# Fitting a nanobody to the acidic helices of a TY-Chap domain

A surface that mixes charged and oily side chains poses a chemical dilemma. Covering its hydrocarbon is favorable, but stripping water from a nearby carboxylate is costly unless the binder supplies a polar partner. Our target, a TY-Chap C-terminal domain-containing protein from Gordonia, offered such a site: acidic and aromatic residues along helices, bordered by a short loop.

Target sequence: MEYRNQLESLMTLTAEQVDQACAGERINALVTLCYDEYLELRELAEEERANDADDRYAFYLQEASAWRDTARLLREIQAGGAATERAARSA

Starting nanobody (VHH) sequence: QVQLQESGGGLVQPGGSLRLSCAASGFDLSNQNMSWVRQAPGEGREWVSVIVGRGGNTYYVDSVKGRFTIARDNVKNTLYLLMDSLKSDDTAVYYCAKPRPGRDDEDAEYWGQGTQVTVSS

Co-folded model of the target and the binder:
Amino acid sequence: MEYRNQLESLMTLTAEQVDQACAGERINALVTLCYDEYLELRELAEEERANDADDRYAFYLQEASAWRDTARLLREIQAGGAATERAARSA
Amino acid sequence: QVQLQESGGGLVQPGGSLRLSCAASGFDLSNQNMSWVRQAPGEGREWVSVIVGRGGNTYYVDSVKGRFTIARDNVKNTLYLLMDSLKSDDTAVYYCAKPRPGRDDEDAEYWGQGTQVTVSS
């Protein structure tokens, strides 16, 4: 499972947060963090767009998408863990 | 431990050029967004430029577009700001900054000590 490499390539979570995610720990809290960062960056992007600051707008949108993608990956890790736990109990 | 050390500042005439360097240690700067931020006397800090770790895209504040170039050398683990066509309004202390990873942090997680750029005749 290559989730660690994927999380690290997104360059959003800290190393400690990546360790937590790969251990299946604190996933809901990390997803909430990612969406909070996403929304904040989207708001900053719209402020820069209103000021005709095209580069800063594009930068904030790029950073926002990285946090959204991180949240999606964290949900994949969570779904995989749930499936593994259900299978183990059925065995 | 993360350390950032700027150099290359100095006194230059309007229209001149400078290259700022930021030596990074304790992390691989190719895996991080890296920024230049400046602070003019009596002013707040102004974001100048960023190079994105993922993909290497670069972004600039409008006032420096076409004049400044942010670049990195992953072998030397060093960030650069190449400044051309300098104006008196560019006079400031320039800081290399490592962006924060979480929402509770300020704009940057770590800062260098800064290097003074003075543009005057």

All structures and binding effects described here came from computational prediction, with no laboratory measurement. Residues are numbered sequentially along each chain, without an antibody numbering scheme.

The starting nanobody leaned on CDR2, its second binding loop. Val50 and Val52 rested on target Phe59, Arg54 reached target Leu10, and Tyr59 lay along a target helix. In CDR1, Asn33 hydrogen-bonded to target Glu63. From the framework, Trp47 met target Arg56, while Lys65 and the backbone of binder Tyr60 held target Asp55.

A script chose the nanobody substitutions. Each candidate was built from, and compared with, the best design so far, called the reference.

## 1. Tyr59 to Arg

Tyr59 to Arg left the nanobody an about equally good binder in the prediction. The tyrosine had covered target Asp55, Ala58, Phe59 and Gln62, hydrogen-bonding to the last. Arginine lay against target Asp55 and the like-charged Arg56. The nanobody also adopted a different pose, which may have offset the lost contacts. The reference was unchanged.

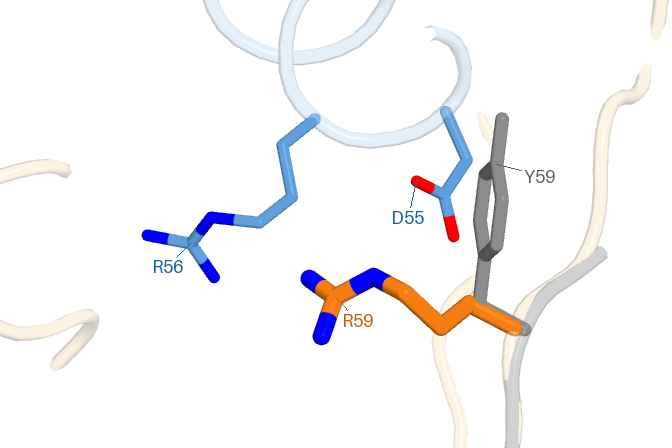
Tyr59 (gray) to Arg (orange) beside target Asp55 and Arg56 (blue), with the old binder overlaid on the new pose. Throughout, dashed lines are the polar contacts of just the one model drawn; the text follows the consensus of the predictions, so the two can differ.

## 2. Pro99 to His

As a variant of the reference, Pro99 to His was a weaker predicted binder and was dropped. This CDR3 proline had no lasting target contact, and the variant could not be placed reliably, so contacts do not explain the loss.

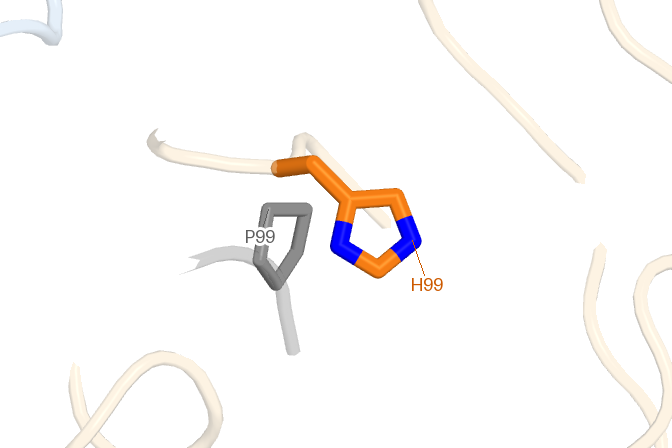
Pro99 to His, with no target residue near enough to draw.

## 3. Val52 to Thr and Pro101 to Ser

For the variant combining Val52 to Thr and Pro101 to Ser, predicted affinity declined. Val52 had pressed against target Phe59 and Gln62, while Pro101 in CDR3 grazed target Thr12 and Trp67. No dependable pose emerged. Threonine's hydroxyl may have suited the aromatic neighbor less than valine's methyl, but either substitution could have been responsible, and neither was kept.

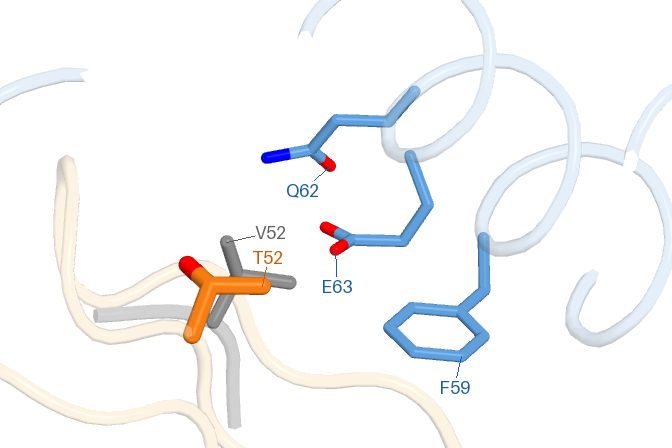
Val52 to Thr with target Phe59, Gln62 and Glu63.

## 4. Tyr59 to Pro and Arg103 to Asn

Tyr59 to Pro with Arg103 to Asn left a much weaker predicted binder, its placement uncertain. Proline removed the ring lying along the target helix and may have distorted the binder's backbone. Asparagine removed a CDR3 positive charge that had hovered by target Glu37 and Glu40. Their effects could not be separated, and both were discarded.

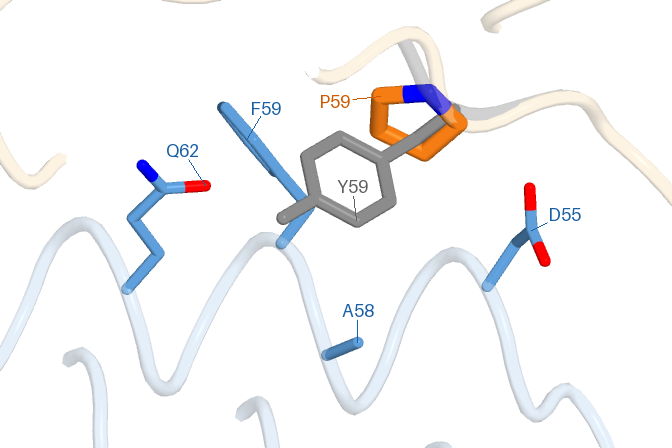
Tyr59 to Pro overlaid on the earlier pose, with target Asp55, Ala58, Phe59 and Gln62.

## 5. Gly102 to Arg

Compared with the reference, Gly102 to Arg was a weaker binder in the model and was rejected. The glycine had no consistent target contact, and the variant gave no trustworthy pose. CDR3 may have needed glycine's flexibility or small size here, though no contact demonstrated that.

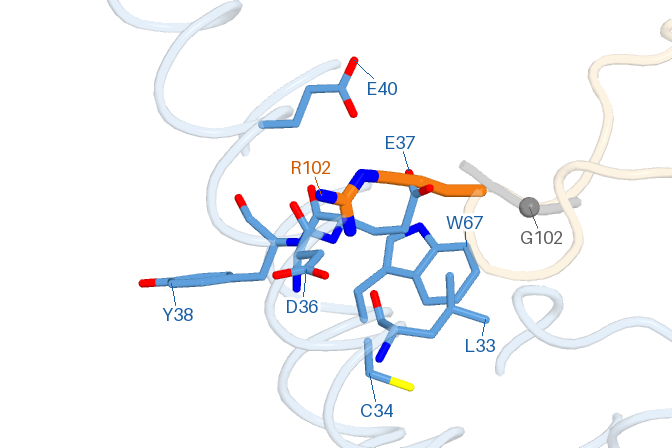
Gly102 to Arg overlaid on the earlier pose, near target residues including Asp36, Glu37, Glu40 and Trp67.

## 6. Arg103 to His

For the Arg103 to His variant, computed affinity fell, and the reference stood. Arginine had only brushed target Glu37 and Glu40, but histidine is shorter and mostly neutral, so it plausibly gave up attraction to those acids. The variant's pose was too uncertain to confirm this.

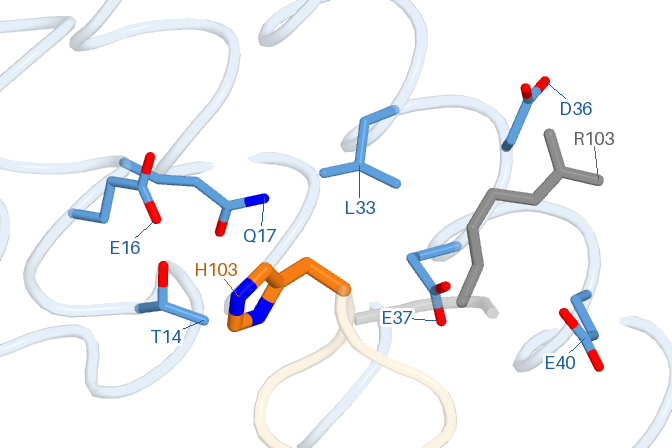
Arg103 to His overlaid on the earlier pose, near target residues including Asp36, Glu37 and Glu40.

## 7. Asp104 to Leu

Asp104 to Leu made the nanobody a much stronger predicted binder. The CDR3 aspartate had found no stable partner, whereas leucine nestled against target Arg56, Phe59 and Tyr60. Binder Asn57 also gained contact with target Gln62.

Two aromatic rings and the hydrocarbon stem of an arginine make a largely nonpolar surface. Leucine could probably bury it without the cost of dehydrating a carboxylate. This candidate became the reference.

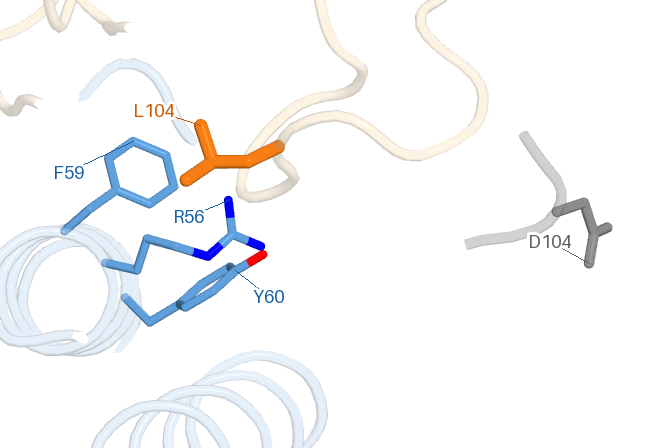
Asp104 to Leu with target Arg56, Phe59 and Tyr60, the old binder overlaid on the new pose.

## 8. Asp28 to Ser

As a variant of the new reference, Asp28 to Ser was predicted to bind about equally well. Neither side chain at this CDR1 position engaged the target persistently, which fit the neutral result. The substitution was not adopted here.

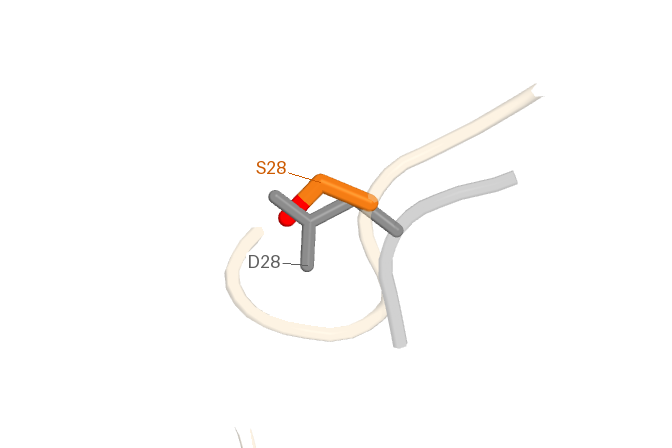
Asp28 to Ser, with no target residue close enough to show.

## 9. Tyr59 to Arg and Arg103 to Lys

With Tyr59 to Arg and Arg103 to Lys together, modelled affinity dropped sharply. In the reference, Tyr59 covered target Asp55, Ala58 and Phe59 and hydrogen-bonded to Gln62. Binder Arg103 now formed a salt bridge with target Glu40 and leaned on Leu44.

The variant had no reliable placement and was set aside. Lysine keeps the charge but lacks arginine's reach and broad hydrogen-bonding tip, which may have mattered. However, Tyr59 to Arg had been neutral only in an earlier background, so lysine could not take sole blame.

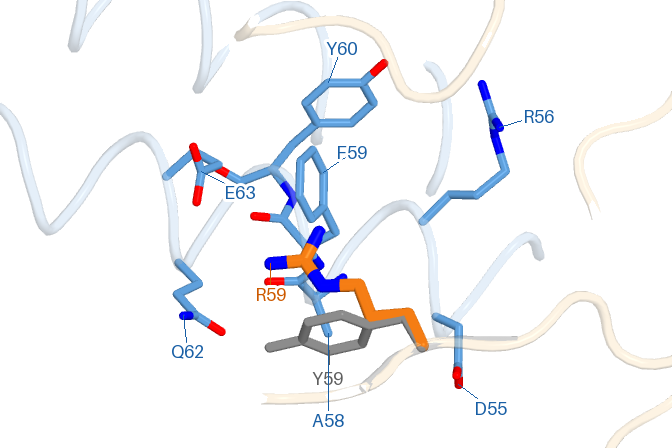
Tyr59 to Arg overlaid on the earlier pose, near target residues including Asp55, Arg56, Phe59 and Gln62.

## 10. Asp28 to Ser and Gly55 to Asp

Asp28 to Ser with Gly55 to Asp yielded a stronger predicted binder. Ser28 still had no regular target contact, and the binder's new Asp55, replacing an unengaged CDR2 glycine, merely skimmed target Gln62.

The larger changes occurred nearby. Binder Arg54 gained hydrogen bonds to the target's Leu10 backbone and Gln62, plus a salt bridge with Glu63. Binder Asn57 let go of target Gln62, and Tyr59 lost its hydrogen bond to it. Since Asp28 to Ser alone had been neutral, Gly55 to Asp probably drove the gain, perhaps by repositioning Arg54. Both substitutions entered the reference.

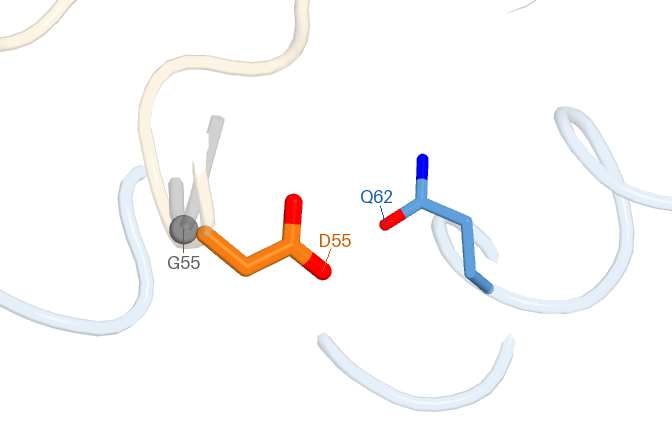
Binder Gly55 to Asp beside target Gln62.

## 11. Arg54 to Tyr

Against that reference, Arg54 to Tyr was a far weaker binder in the prediction. Arginine had bonded to the target's Leu10 backbone, Gln62 and Glu63 while lying against Leu10 and Ala66. Tyrosine rested only on target Met11. A neutral ring apparently could not replace that polar network, even though binder Asp55 picked up a hydrogen bond to target Gln62. Arg54 stayed.

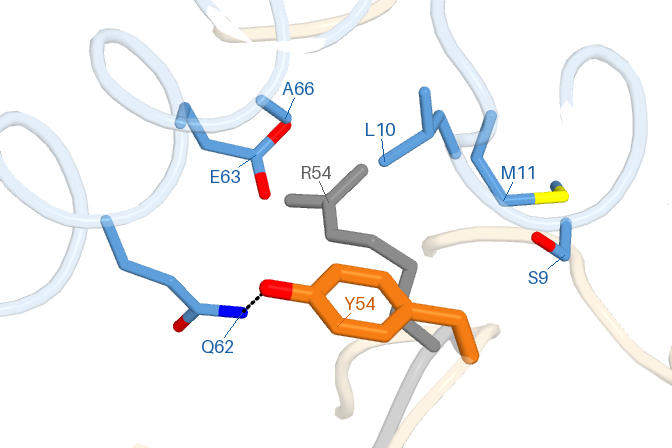
Arg54 to Tyr among target residues including Leu10, Met11, Gln62 and Glu63.

## 12. Tyr59 to Ser

For the Tyr59 to Ser variant, expected affinity declined steeply. Serine still touched target Asp55 but no longer reached Ala58 or Phe59. Target Gln62 lost contacts with binder Val52 and Arg54 while gaining a hydrogen bond with binder Asp55. The small side chain likely left the helix poorly covered and unsettled its CDR2 neighbors, and it was rejected.

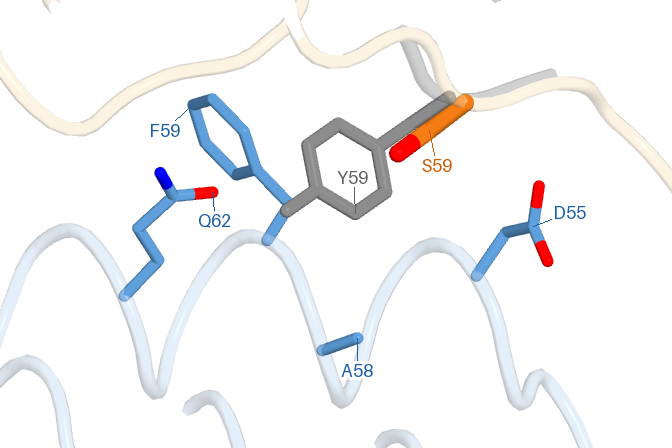
Tyr59 to Ser with target Asp55, Ala58, Phe59 and Gln62.

## 13. Asn33 to Tyr and Arg54 to Met

Asn33 to Tyr with Arg54 to Met left a weaker predicted binder. Tyr33 preserved the hydrogen bond to target Glu63 and added packing against it and Phe59, but Met54 traded arginine's network for a glancing touch on target Met11.

Elsewhere, binder Arg103 met target Leu41, the Leu104 backbone hydrogen-bonded to target Arg56 and Tyr60, and binder Val52 slipped off target Gln62. Losing arginine may have outweighed the gains, although Tyr33 was never tested alone. Neither substitution was retained.

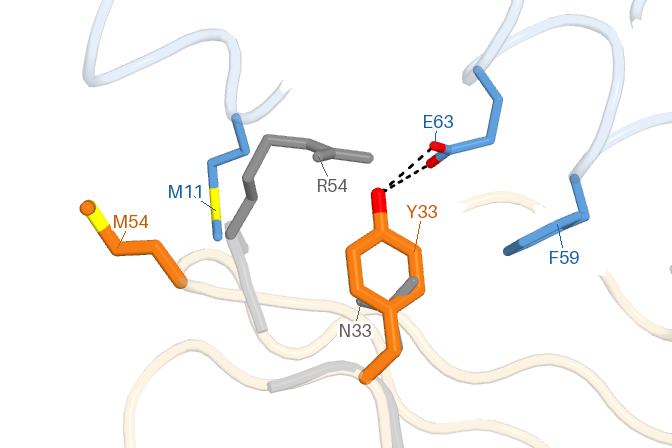
Arg54 to Met and Asn33 to Tyr with target Met11, Phe59 and Glu63, the old binder overlaid on the new pose.

## 14. Arg54 to Ile and Arg103 to Asn

Relative to the reference, Arg54 to Ile with Arg103 to Asn was computed to be a much weaker binder, and no convincing pose was found. Arg54 had paired with target Glu63, and Arg103 with target Glu37 and Glu40. Two shorter, neutral residues presumably cost the binder its grip on both acidic patches. The reference kept its arginines.

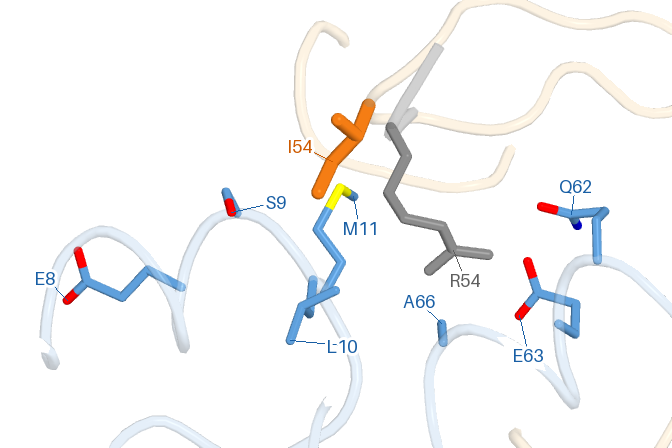
Arg54 to Ile overlaid on the earlier pose, near target residues including Leu10, Gln62, Glu63 and Ala66.

## 15. Pro101 to Arg

For the Pro101 to Arg variant, predicted affinity improved. Proline had made only faint contact with target Met11, Thr12 and Glu63. Arginine lay along Met11 and Thr12 in the target's loop and hydrogen-bonded to the Thr12 backbone. No new salt bridge appeared, suggesting that reach and hydrogen bonding were the useful properties. This candidate became the reference.

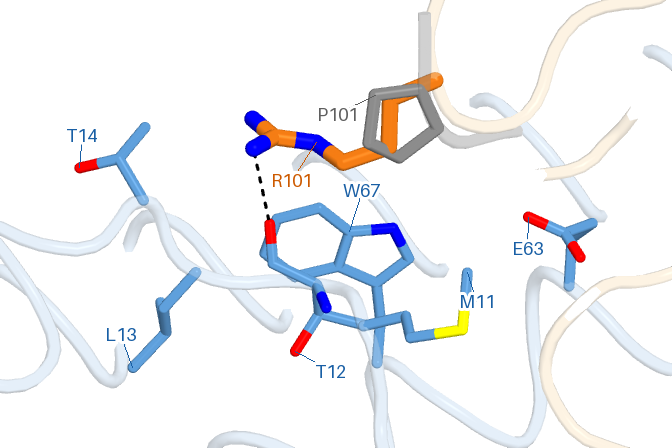
Pro101 to Arg with target Met11 through Thr14, Glu63 and Trp67.

## 16. Tyr59 to Asn

Tyr59 to Asn left the nanobody a far weaker binder in the model and was discarded. A short polar amide probably could not cover target Asp55, Ala58 and Phe59 as the ring had, but the pose was too doubtful to reveal its contacts.

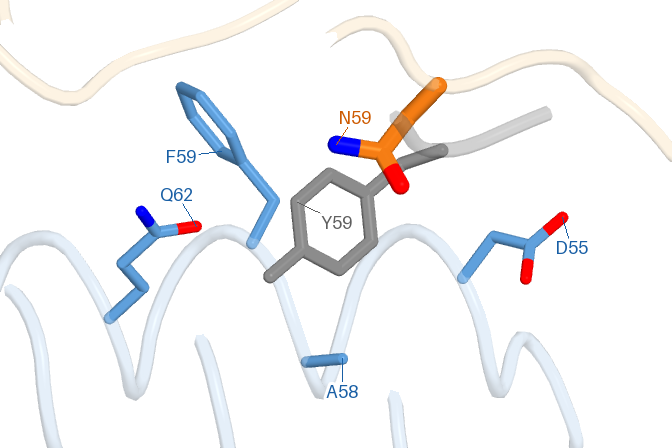
Tyr59 to Asn with target Asp55, Ala58, Phe59 and Gln62.

## 17. Val52 to Leu

As a variant of the reference, Val52 to Leu was a weaker predicted binder. Both side chains sat against target Phe59 and Gln62. However, binder Asn33 lost its hydrogen bond to target Glu63, while Arg103 gained contact with target Leu44. The extra bulk may have nudged a snug interface out of alignment. Valine was kept.

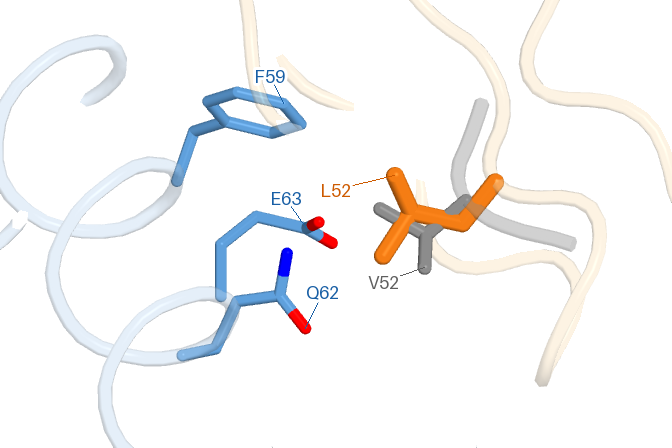
Val52 to Leu with target Phe59, Gln62 and Glu63.

## 18. Leu104 to Tyr

With Leu104 to Tyr, computed affinity declined. Tyrosine still contacted target Arg56, Phe59 and Tyr60 and added a hydrogen bond to Arg56. But leucine's backbone hydrogen bond to target Tyr60 disappeared, as did the salt bridge from binder Arg103 to target Glu37. The larger ring perhaps displaced CDR3, and leucine stayed.

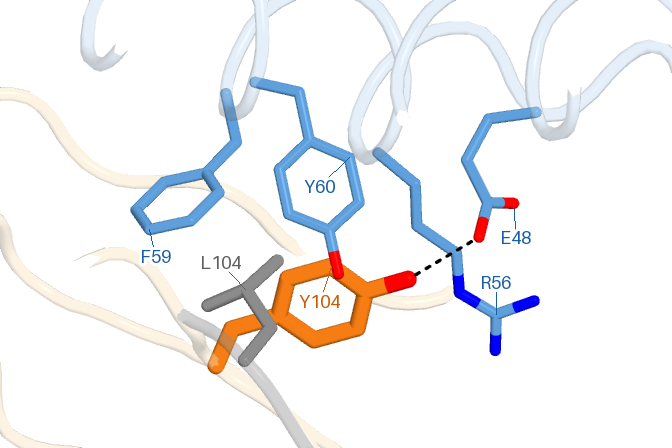
Leu104 to Tyr with target Glu48, Arg56, Phe59 and Tyr60.

## 19. Tyr59 to His

Tyr59 to His produced a much weaker predicted binder and was not kept. Histidine retained contact with target Asp55, Ala58 and Phe59 and added a hydrogen bond to that aspartate's backbone. Binder Asn31 and Arg103 even gained contacts with target Met11 and Leu44, respectively. These contacts do not explain the loss, though a smaller, more polar ring may have buried the same surface less favorably.

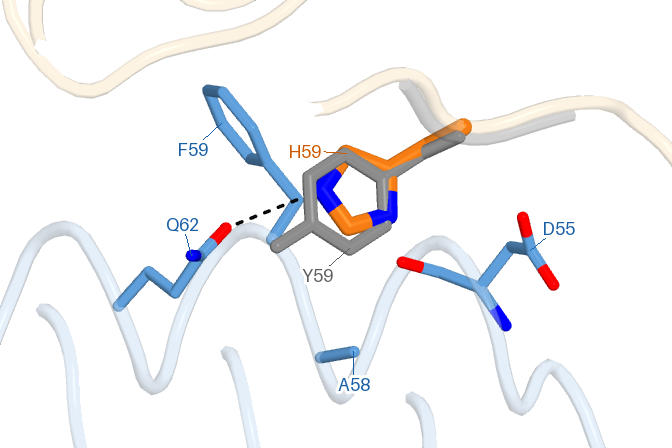
Tyr59 to His with target Asp55, Ala58, Phe59 and Gln62.

## What the predictions favored

The best design carried Asp28 to Ser, Gly55 to Asp, Pro101 to Arg and Asp104 to Leu, and was predicted to bind far more strongly than the start.

Final sequence: QVQLQESGGGLVQPGGSLRLSCAASGFSLSNQNMSWVRQAPGEGREWVSVIVGRDGNTYYVDSVKGRFTIARDNVKNTLYLLMDSLKSDDTAVYYCAKPRRGRLDEDAEYWGQGTQVTVSS

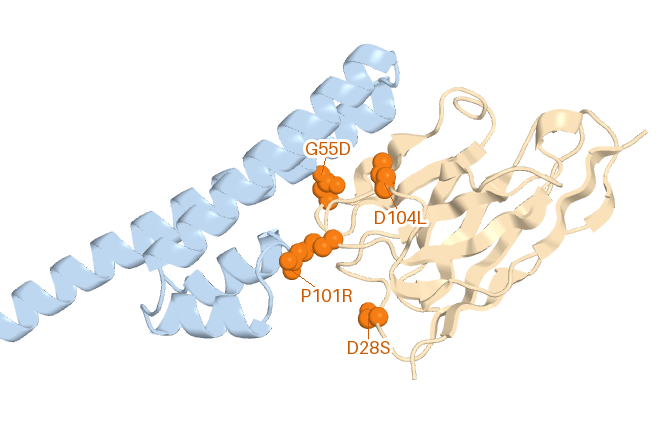
The whole final complex, with the target pale blue, the binder pale orange and side chains differing from the start as orange spheres.

The predictions favored closely fitted hydrophobic side chains around target Phe59: binder Val50, Val52, Tyr59 and Leu104. Leucine at 104 gave the largest gain, while extra bulk at 52 or 104 hurt. At binder position 59, serine, asparagine and histidine were all costly, and arginine matched tyrosine only in the starting background, with a different pose.

Around that core, they favored arginines: Arg54 for the target's Glu63, Gln62 and Leu10 backbone, Arg103 for its Glu37 and Glu40, and Arg101 for its loop at Met11 and Thr12. Binder Asp55 seemed to help indirectly. Binder Asn33 and the framework contacts with target Asp55 and Arg56 persisted, though their contributions were never isolated.

Positive charge needed careful placement, even on this acidic target. The predictions argued against arginine at binder position 102, histidine in place of Pro99, giving up Arg54 or Arg103, and leaving a carboxylate at 104, where leucine could reach the target's aromatic rings.